# Sidechains at the interface: a nanobody against ribosomal protein L7AE

The target is L7AE, a large-subunit ribosomal protein from Eubacteriales. Its site is formed mainly by helices and strands, with hydrophobic patches lying beside several acidic side chains.

Target sequence: MSENRIYSFIGLARKAGKVAAGDCAVESAIKRGKAACVILSEDASPNTEKKYLGICGAKGIPIIRFGARQRLGEILGKEMYSVIAVTDMGFASRIEEMIQDESNHDKLR

Starting nanobody: QVQLVESGGGLVQVGGSLRLSCVVSGSLGSIGPMGWYRQAPGKRREMVADIGFFGSTNYAGSVKGRFTISRDNAKKTSYLQMNNVKPEDTGVYYCRLKSVLDYWGQGTQVTVSS

Modelled complex:
């Protein structure tokens, strides 16, 4: 259920016009200095992963692994997305926090 | 290659203070949540504290109010300030970077003595 909250919140960010989705849109957002963070799907290809690790590392942009390509596509109105950029600091901070909380559940026991 | 190098461990007296540092080095920088975990002999590795890129922090109940996590994104470094240490704080402390890949340091020993 926690993952569904994160997907829903990404959908809200998209409705607010604060998501760039897909390789071309994400690269453009990074070049324009608008990407507050990049989310890479857990099933992204090794080539896509290597590309965005390089770009984000060079630009100092946080990159976070979350979600499945198909689920990101469903929320954002396409078949699949391997990579998205969140272009608003408030949404990016909250999404990071939610992902942190999800991955930390087992460690709080 | 990405490497996490912990430093600052050692012997500290009960009630004392110690500051751990974790530097991310290699071709890919620190660009995500960082955390500190610890493991005492015979116990599971447990979360101590974590901090997001944007500064949001979480603490284990057993260290809240005594430990403070911080980070310097420009230096790709995370810090764990340990105050008022107790014998149960003894263990190996591991730095973690939760980026695209899950990176762990090799650990630094903290021993609390009376």
């Amino acid at each position: 259920m926690s993952e569904n909250r994160i997907y829903s919140f990404i959908g809200l960010a998209r409705k607010a016009g604060k998501v760039a989705a897909g390789d071309c849109a994400v690269e453009s957002a990074i070049k324009r200095g608008k990407a507050a963070c990049v989310i890479l799907s857990e099933d992204a290809s090794p080539n896509t992963e290597k590309k965005y690790l390089g770009i984000c590392g060079a630009k100092g942009i946080p990159i976070i692994r979350f979600g499945a390509r198909q689920r990101l596509g469903e929320i954002l109105g396409k078949e699949m997305y391997s990579v998205i950029a969140v272009t608003d600091m408030g949404f990016a901070s909250r999404i990071e926090e939610m992902i942190q909380d999800e991955s930390n559940h087992d460690k709080l026991r | 290659q990405v490497q996490l190098v912990e430093s600052g461990g050692g012997l500290v007296q009960v009630g004392g203070s110690l500051r751990l540092s974790c530097v991310v080095s290699g071709s890919l920088g620190s660009i995500g949540p960082m955390g500190w975990y610890r493991q005492a002999p015979g116990k599971r590795r447990e979360m101590v504290a974590d901090i997001g890129f944007f500064g949001s922090t979480n603490y284990a109940g057993s260290v809240k109010g005594r430990f403070t996590i911080s980070r310097d994104n420009a230096k790709k470094t995370s810090y764990l300030q340990m105050n008022n240490v107790k014998p149960e704080d003894t263990g190996v402390y591991y730095c973690r970077l939760k980026s695209v890949l899950d990176y762990w340091g090799q650990g630094t020993q903290v021993t609390v003595s009376s």

Every structure and binding effect described here is computed, not measured. Numbering runs sequentially along each chain rather than by an antibody scheme.

At the start, binder Phe54 in CDR2 rests among target Pro62, Met89, Ala92, Ser93 and Glu96. Binder Val100 in CDR3 sits against target Leu40, Glu49, Leu53, Ile63 and Arg65. Each mutant alters the baseline, meaning the best nanobody so far, and is judged against it.

## 1. Is F54L/V100T an upgrade?

Prediction: No, a large downgrade.

The mutant cannot be placed reliably on the target. Leucine removes the ring of binder Phe54, and threonine puts a hydroxyl into the largely hydrophobic surroundings of binder Val100. Either mutation could undermine an anchor.

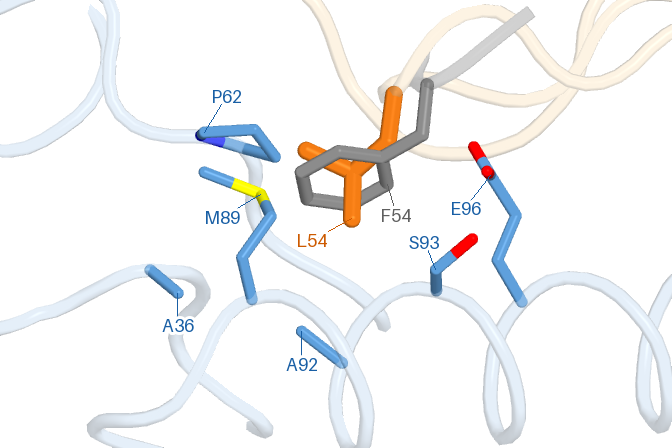
F54L near target Pro62, Met89 and Glu96, with the old side chain gray, the new one orange and target residues blue. The close-ups each come from a single predicted structure, whose polar contacts are dashed; the discussion ignores those that don't recur across predictions.

## 2. Is F53Q/L101Y a better binder, a worse binder, or equivalent?

Prediction: A worse binder.

Like the phenylalanine it replaces, binder Gln53 touches target Pro62 and makes a backbone hydrogen bond to target Glu96, to which it adds another bond. Binder Tyr101 hydrogen-bonds to target Glu49, which leucine only grazes. These gains may fail to repay the lost aromatic ring.

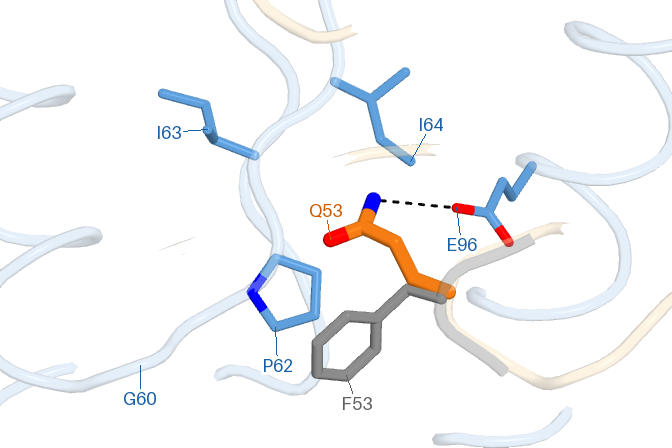
F53Q beside target Pro62 and Glu96.

## 3. Does I31P/S99T/L101G reduce affinity for the target?

Prediction: No, affinity seems steady, and the baseline stays.

In CDR1, binder Pro31 turns a marginal contact into packing on target Gly60, Ile61 and Pro62. Binder Pro31 and Thr99 both hydrogen-bond to the backbone of target Ile63. However, binder Gly101 has no lasting contact and binder Ser56 loses its bond to target Glu97, so gains and losses may cancel.

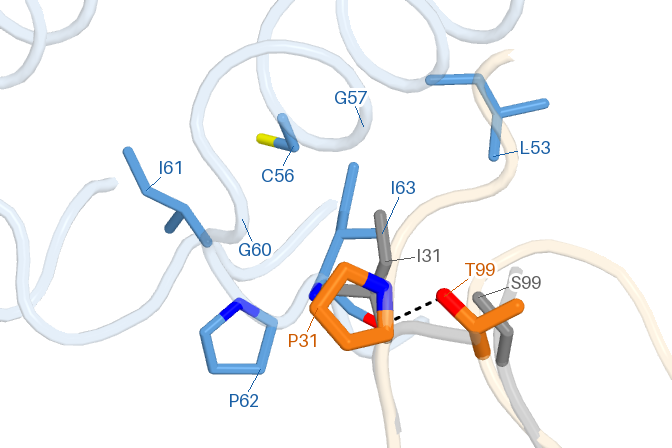
I31P and S99T near target Gly60, Pro62 and Ile63.

## 4. Does I31Y/D50S/F53L raise binding?

Prediction: It doesn't; it lowers it sharply.

No dependable complex emerges. In the baseline, binder Asp50 hydrogen-bonds to target Gln100 and Asn104, and binder Phe53 leans on target Pro62. Disturbing either, or crowding CDR1 with tyrosine, could be responsible.

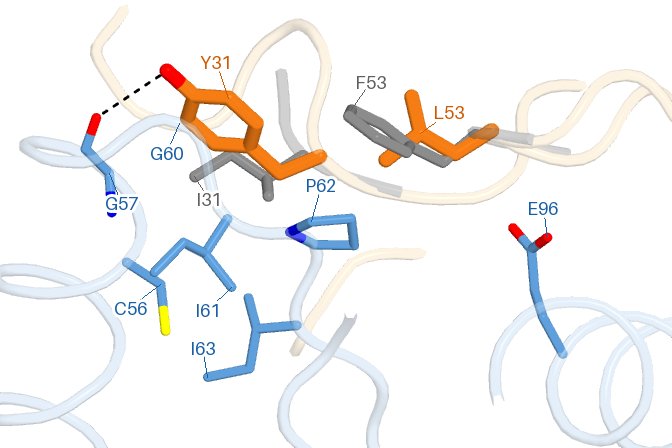
I31Y and F53L near target Pro62, Ile63 and Glu96.

## 5. In which direction, if any, does I31V/I51V/S99T move binding?

Prediction: No directional change, so the mutations are not kept.

Binder Val31 gains packing on target Gly60 and Ile61 and a backbone bond with target Ile63, while binder Val51 and Thr99 remain peripheral. Binder Ser56 again loses its bond to target Glu97, perhaps offsetting the gain.

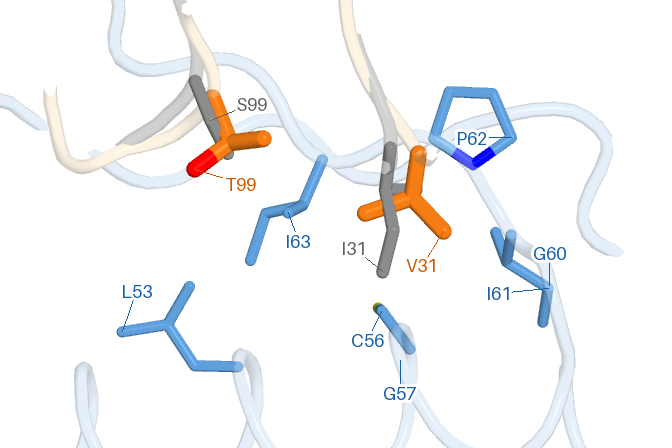
I31V and S99T near target Gly60, Ile61 and Ile63.

## 6. Is S30A/S56R an upgrade?

Prediction: Yes, an upgrade, and both mutations enter the baseline.

Binder Arg56 trades serine's hydrogen bond to target Glu97 for packing there and a salt bridge with target Asp101. A long, positive side chain plausibly suits this acidic helix, although it is not tested alone. Binder position 30 has no stable contact before or after. Elsewhere, binder Ile31 gains contact with target Gly60, and binder Lys98 loses its bond to target Ser103.

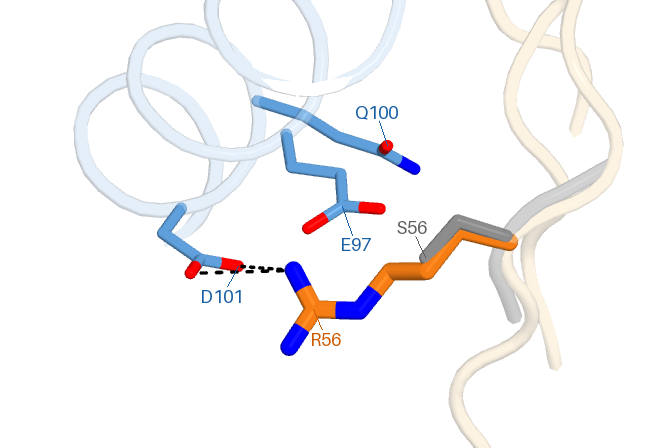
S56R beside target Glu97, Gln100 and Asp101.

## 7. How does L28I/F53G rate as a binder: better, worse, or equivalent?

Prediction: A much worse binder.

Its position on the target is uncertain. Binder Leu28 has only faint contacts to lose. Glycine, however, removes the ring that rests on target Pro62 and may loosen CDR2, making it the likelier cause.

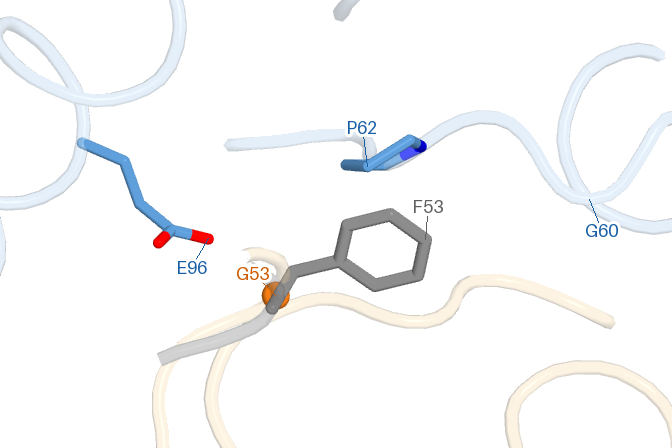
F53G beside target Gly60, Pro62 and Glu96.

## 8. Does F53N/R56I reduce affinity?

Prediction: Yes, affinity seems to decrease greatly.

Binder Asn53 retains contact with target Pro62 and adds a hydrogen bond to target Glu96, but neighboring binder Phe54 loses its packing on the former and its backbone bond to the latter. Binder Ile56 still touches target Glu97 but cannot form the salt bridge. Both changes may weaken CDR2's grip.

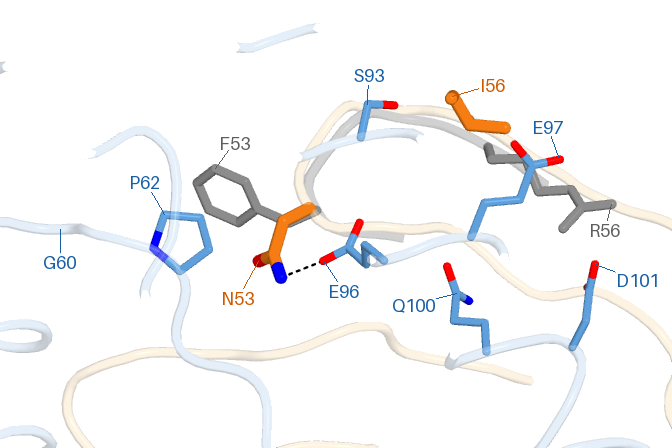
F53N and R56I near target Pro62, Glu96, Glu97 and Asp101.

## 9. Does I31Q/I51D/F54V raise binding?

Prediction: It doesn't; binding falls steeply.

Three hydrophobic binder residues become polar or smaller, and no trustworthy arrangement results. Valine probably cannot fill the space of binder Phe54, but glutamine may also disrupt the packing of binder Ile31 on target Gly57, Gly60 and Ile63.

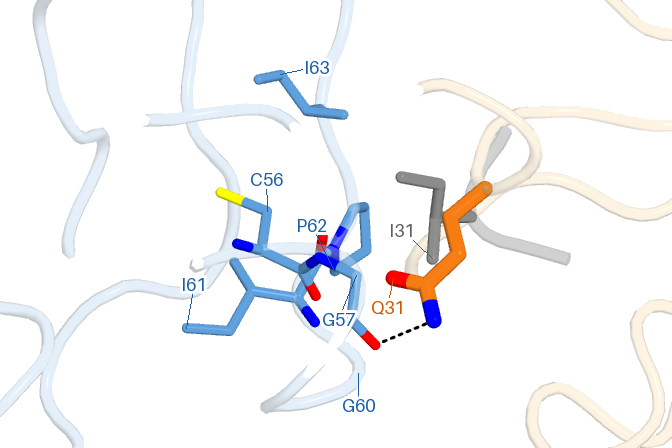
I31Q beside target Gly57, Gly60 and Ile63.

## 10. Which way, if any, does binding shift with G52N/K98T?

Prediction: Downward: binding deteriorates markedly.

Two marginal positions gain hydrogen bonds, binder Asn52 to target Ser93 and binder Thr98 to target Gln100. Yet binder Phe54 loses its backbone bond and binder Arg56 its salt bridge. Like charges also meet, with binder Asp50 near target Asp101 and binder Arg56 near target Arg94. The new bonds seem to come with a poorer overall fit.

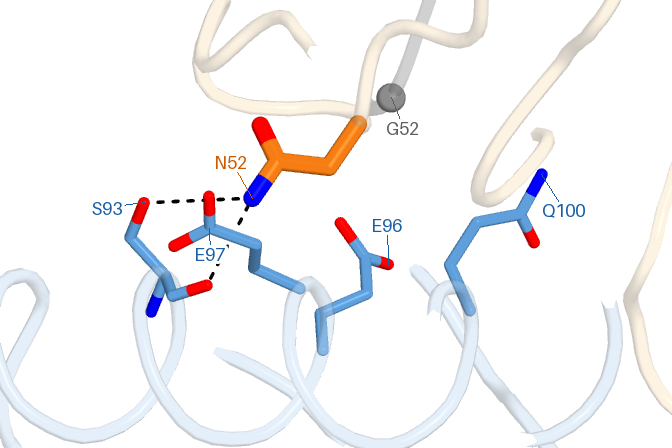
G52N among target Ser93, Glu96, Glu97 and Gln100.

## 11. Is G52S/R96Q/L101A an upgrade?

Prediction: No, a downgrade.

Binder Ser52 engages the target no more than glycine does, while binder Gln96 and Ala101 give up light contacts. Binder Val100 also loses its packing on target Leu40, suggesting that CDR3 sits less snugly.

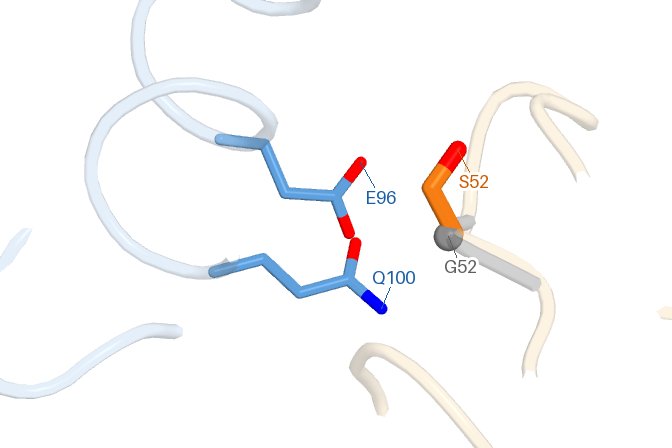
G52S beside target Glu96 and Gln100.

## 12. Is I31P/G52L/S99T a better binder, a worse binder, or equivalent?

Prediction: A much better binder, which becomes the baseline.

Binder Leu52 lies against target Glu96, Glu97 and Gln100, where glycine offers little. Even these polar side chains have carbon stems that leucine can cover. Binder Pro31 settles on target Gly60, Ile61 and Pro62, while binder Thr99 stays marginal. Binder Ala30, Phe54 and Leu101 gain packing on target Cys56, Ala36 and Leu53, respectively.

I31P/S99T brings no net gain in mutant 3, which points toward G52L. That mutant also carries L101G and has another baseline, so the credit remains uncertain.

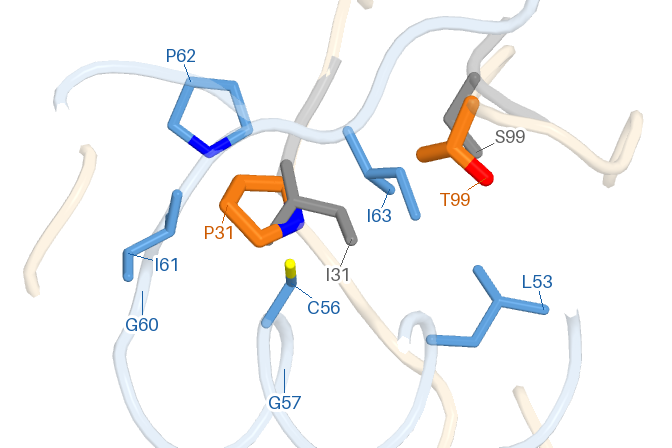
I31P and S99T with target Gly60, Ile61, Pro62 and Ile63.

## 13. Does S27N/A30I/F53L reduce affinity?

Prediction: Yes, affinity seems to drop severely.

There is no credible complex to inspect. Isoleucine may be too bulky where binder Ala30 meets target Cys56, and binder Phe53 again loses its ring. Binder Ser27 has no persistent contact to forfeit.

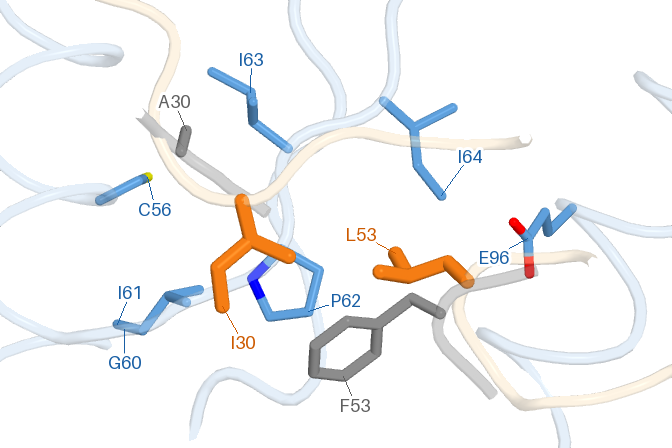
A30I and F53L near target Cys56, Pro62 and Glu96.

## 14. Does P33L/L101Y raise binding?

Prediction: It does, and both mutations are carried forward.

Binder Leu33 packs against target Gln100, which proline only brushes in the baseline. Binder Tyr101 keeps leucine's contact with target Leu53 and adds a hydrogen bond to target Glu49. Binder Leu28 and Thr99 also gain packing on target Lys50 and Ile63, respectively. Since L101Y appears in mutant 2 as well, that decline may owe more to F53Q, though the backgrounds differ.

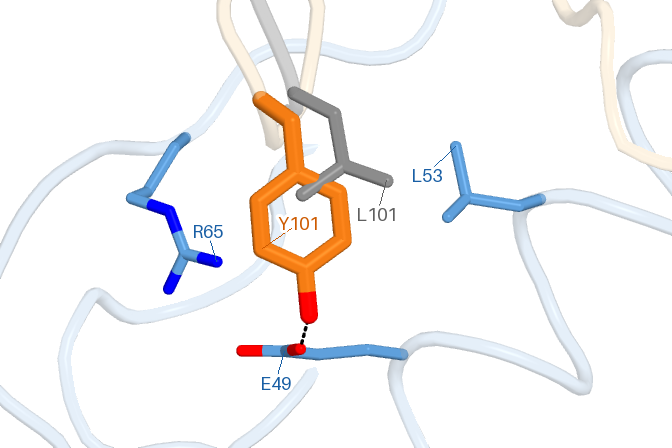
L101Y beside target Glu49, Leu53 and Arg65.

## 15. In which direction, if any, does G29K/R56Y/R96Y move binding?

Prediction: Downward, by a wide margin.

The mutant finds no convincing placement. Replacing binder Arg96 might relieve repulsion from target Lys107, but tyrosine cannot reproduce the salt bridge of binder Arg56. Lysine may also strain CDR1 by replacing the flexible binder Gly29.

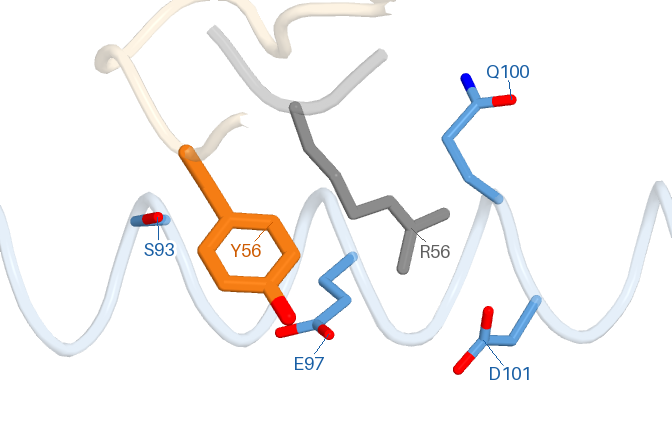
R56Y near target Glu97, Gln100 and Asp101.

## 16. Is L28D/R56S/T99S an upgrade?

Prediction: No, a downgrade.

Binder Asp28 gives up leucine's packing on target Lys50 and Leu53, and binder Ser99 only skims target Ile63. Binder Ser56 regains its hydrogen bond to target Glu97 but lacks the salt bridge to target Asp101. Reduced packing and lost charge pairing may both contribute.

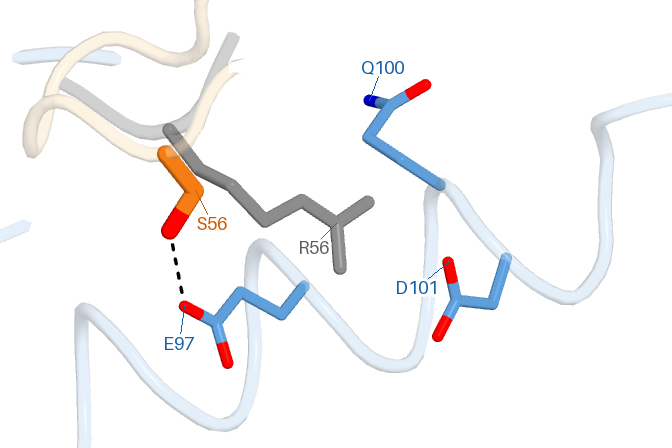
R56S beside target Glu97, Gln100 and Asp101.

## What this target wants from a binder

The best design is mutant 14, which carries S30A/I31P/P33L/G52L/S56R/S99T/L101Y and is predicted to bind far better than the start.

Final sequence: QVQLVESGGGLVQVGGSLRLSCVVSGSLGAPGLMGWYRQAPGKRREMVADILFFGRTNYAGSVKGRFTISRDNAKKTSYLQMNNVKPEDTGVYYCRLKTVYDYWGQGTQVTVSS

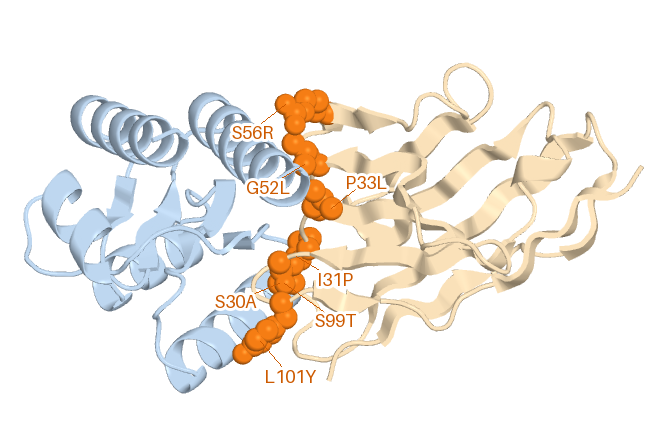
The whole final complex, with the target pale blue, the binder pale orange and side chains that differ from the start as orange spheres.

The predictions favor two hydrophobic anchors: binder Phe54 in the patch around target Met89, and binder Val100 against target Leu40, Leu53 and Ile63. They also favor keeping the ring of binder Phe53 on target Pro62.

Along the target's acidic helix, the preferred binder has leucines at 33 and 52 for packing and arginine at 56 to pair with target Asp101. Around target Cys56 to Ile63, it presents compact Ala30, Pro31 and Thr99. Binder Leu28 and Tyr101 cover target Leu53, with the tyrosine also bonding to target Glu49.

Because the mutations come in groups, these individual preferences are inferences. The predictions argue against smaller or polar replacements at binder positions 53 and 54, against a polar residue at 100, and against removing the positive charge at 56. They also disfavor new hydrogen bonds that come at the expense of established packing or bring like charges together.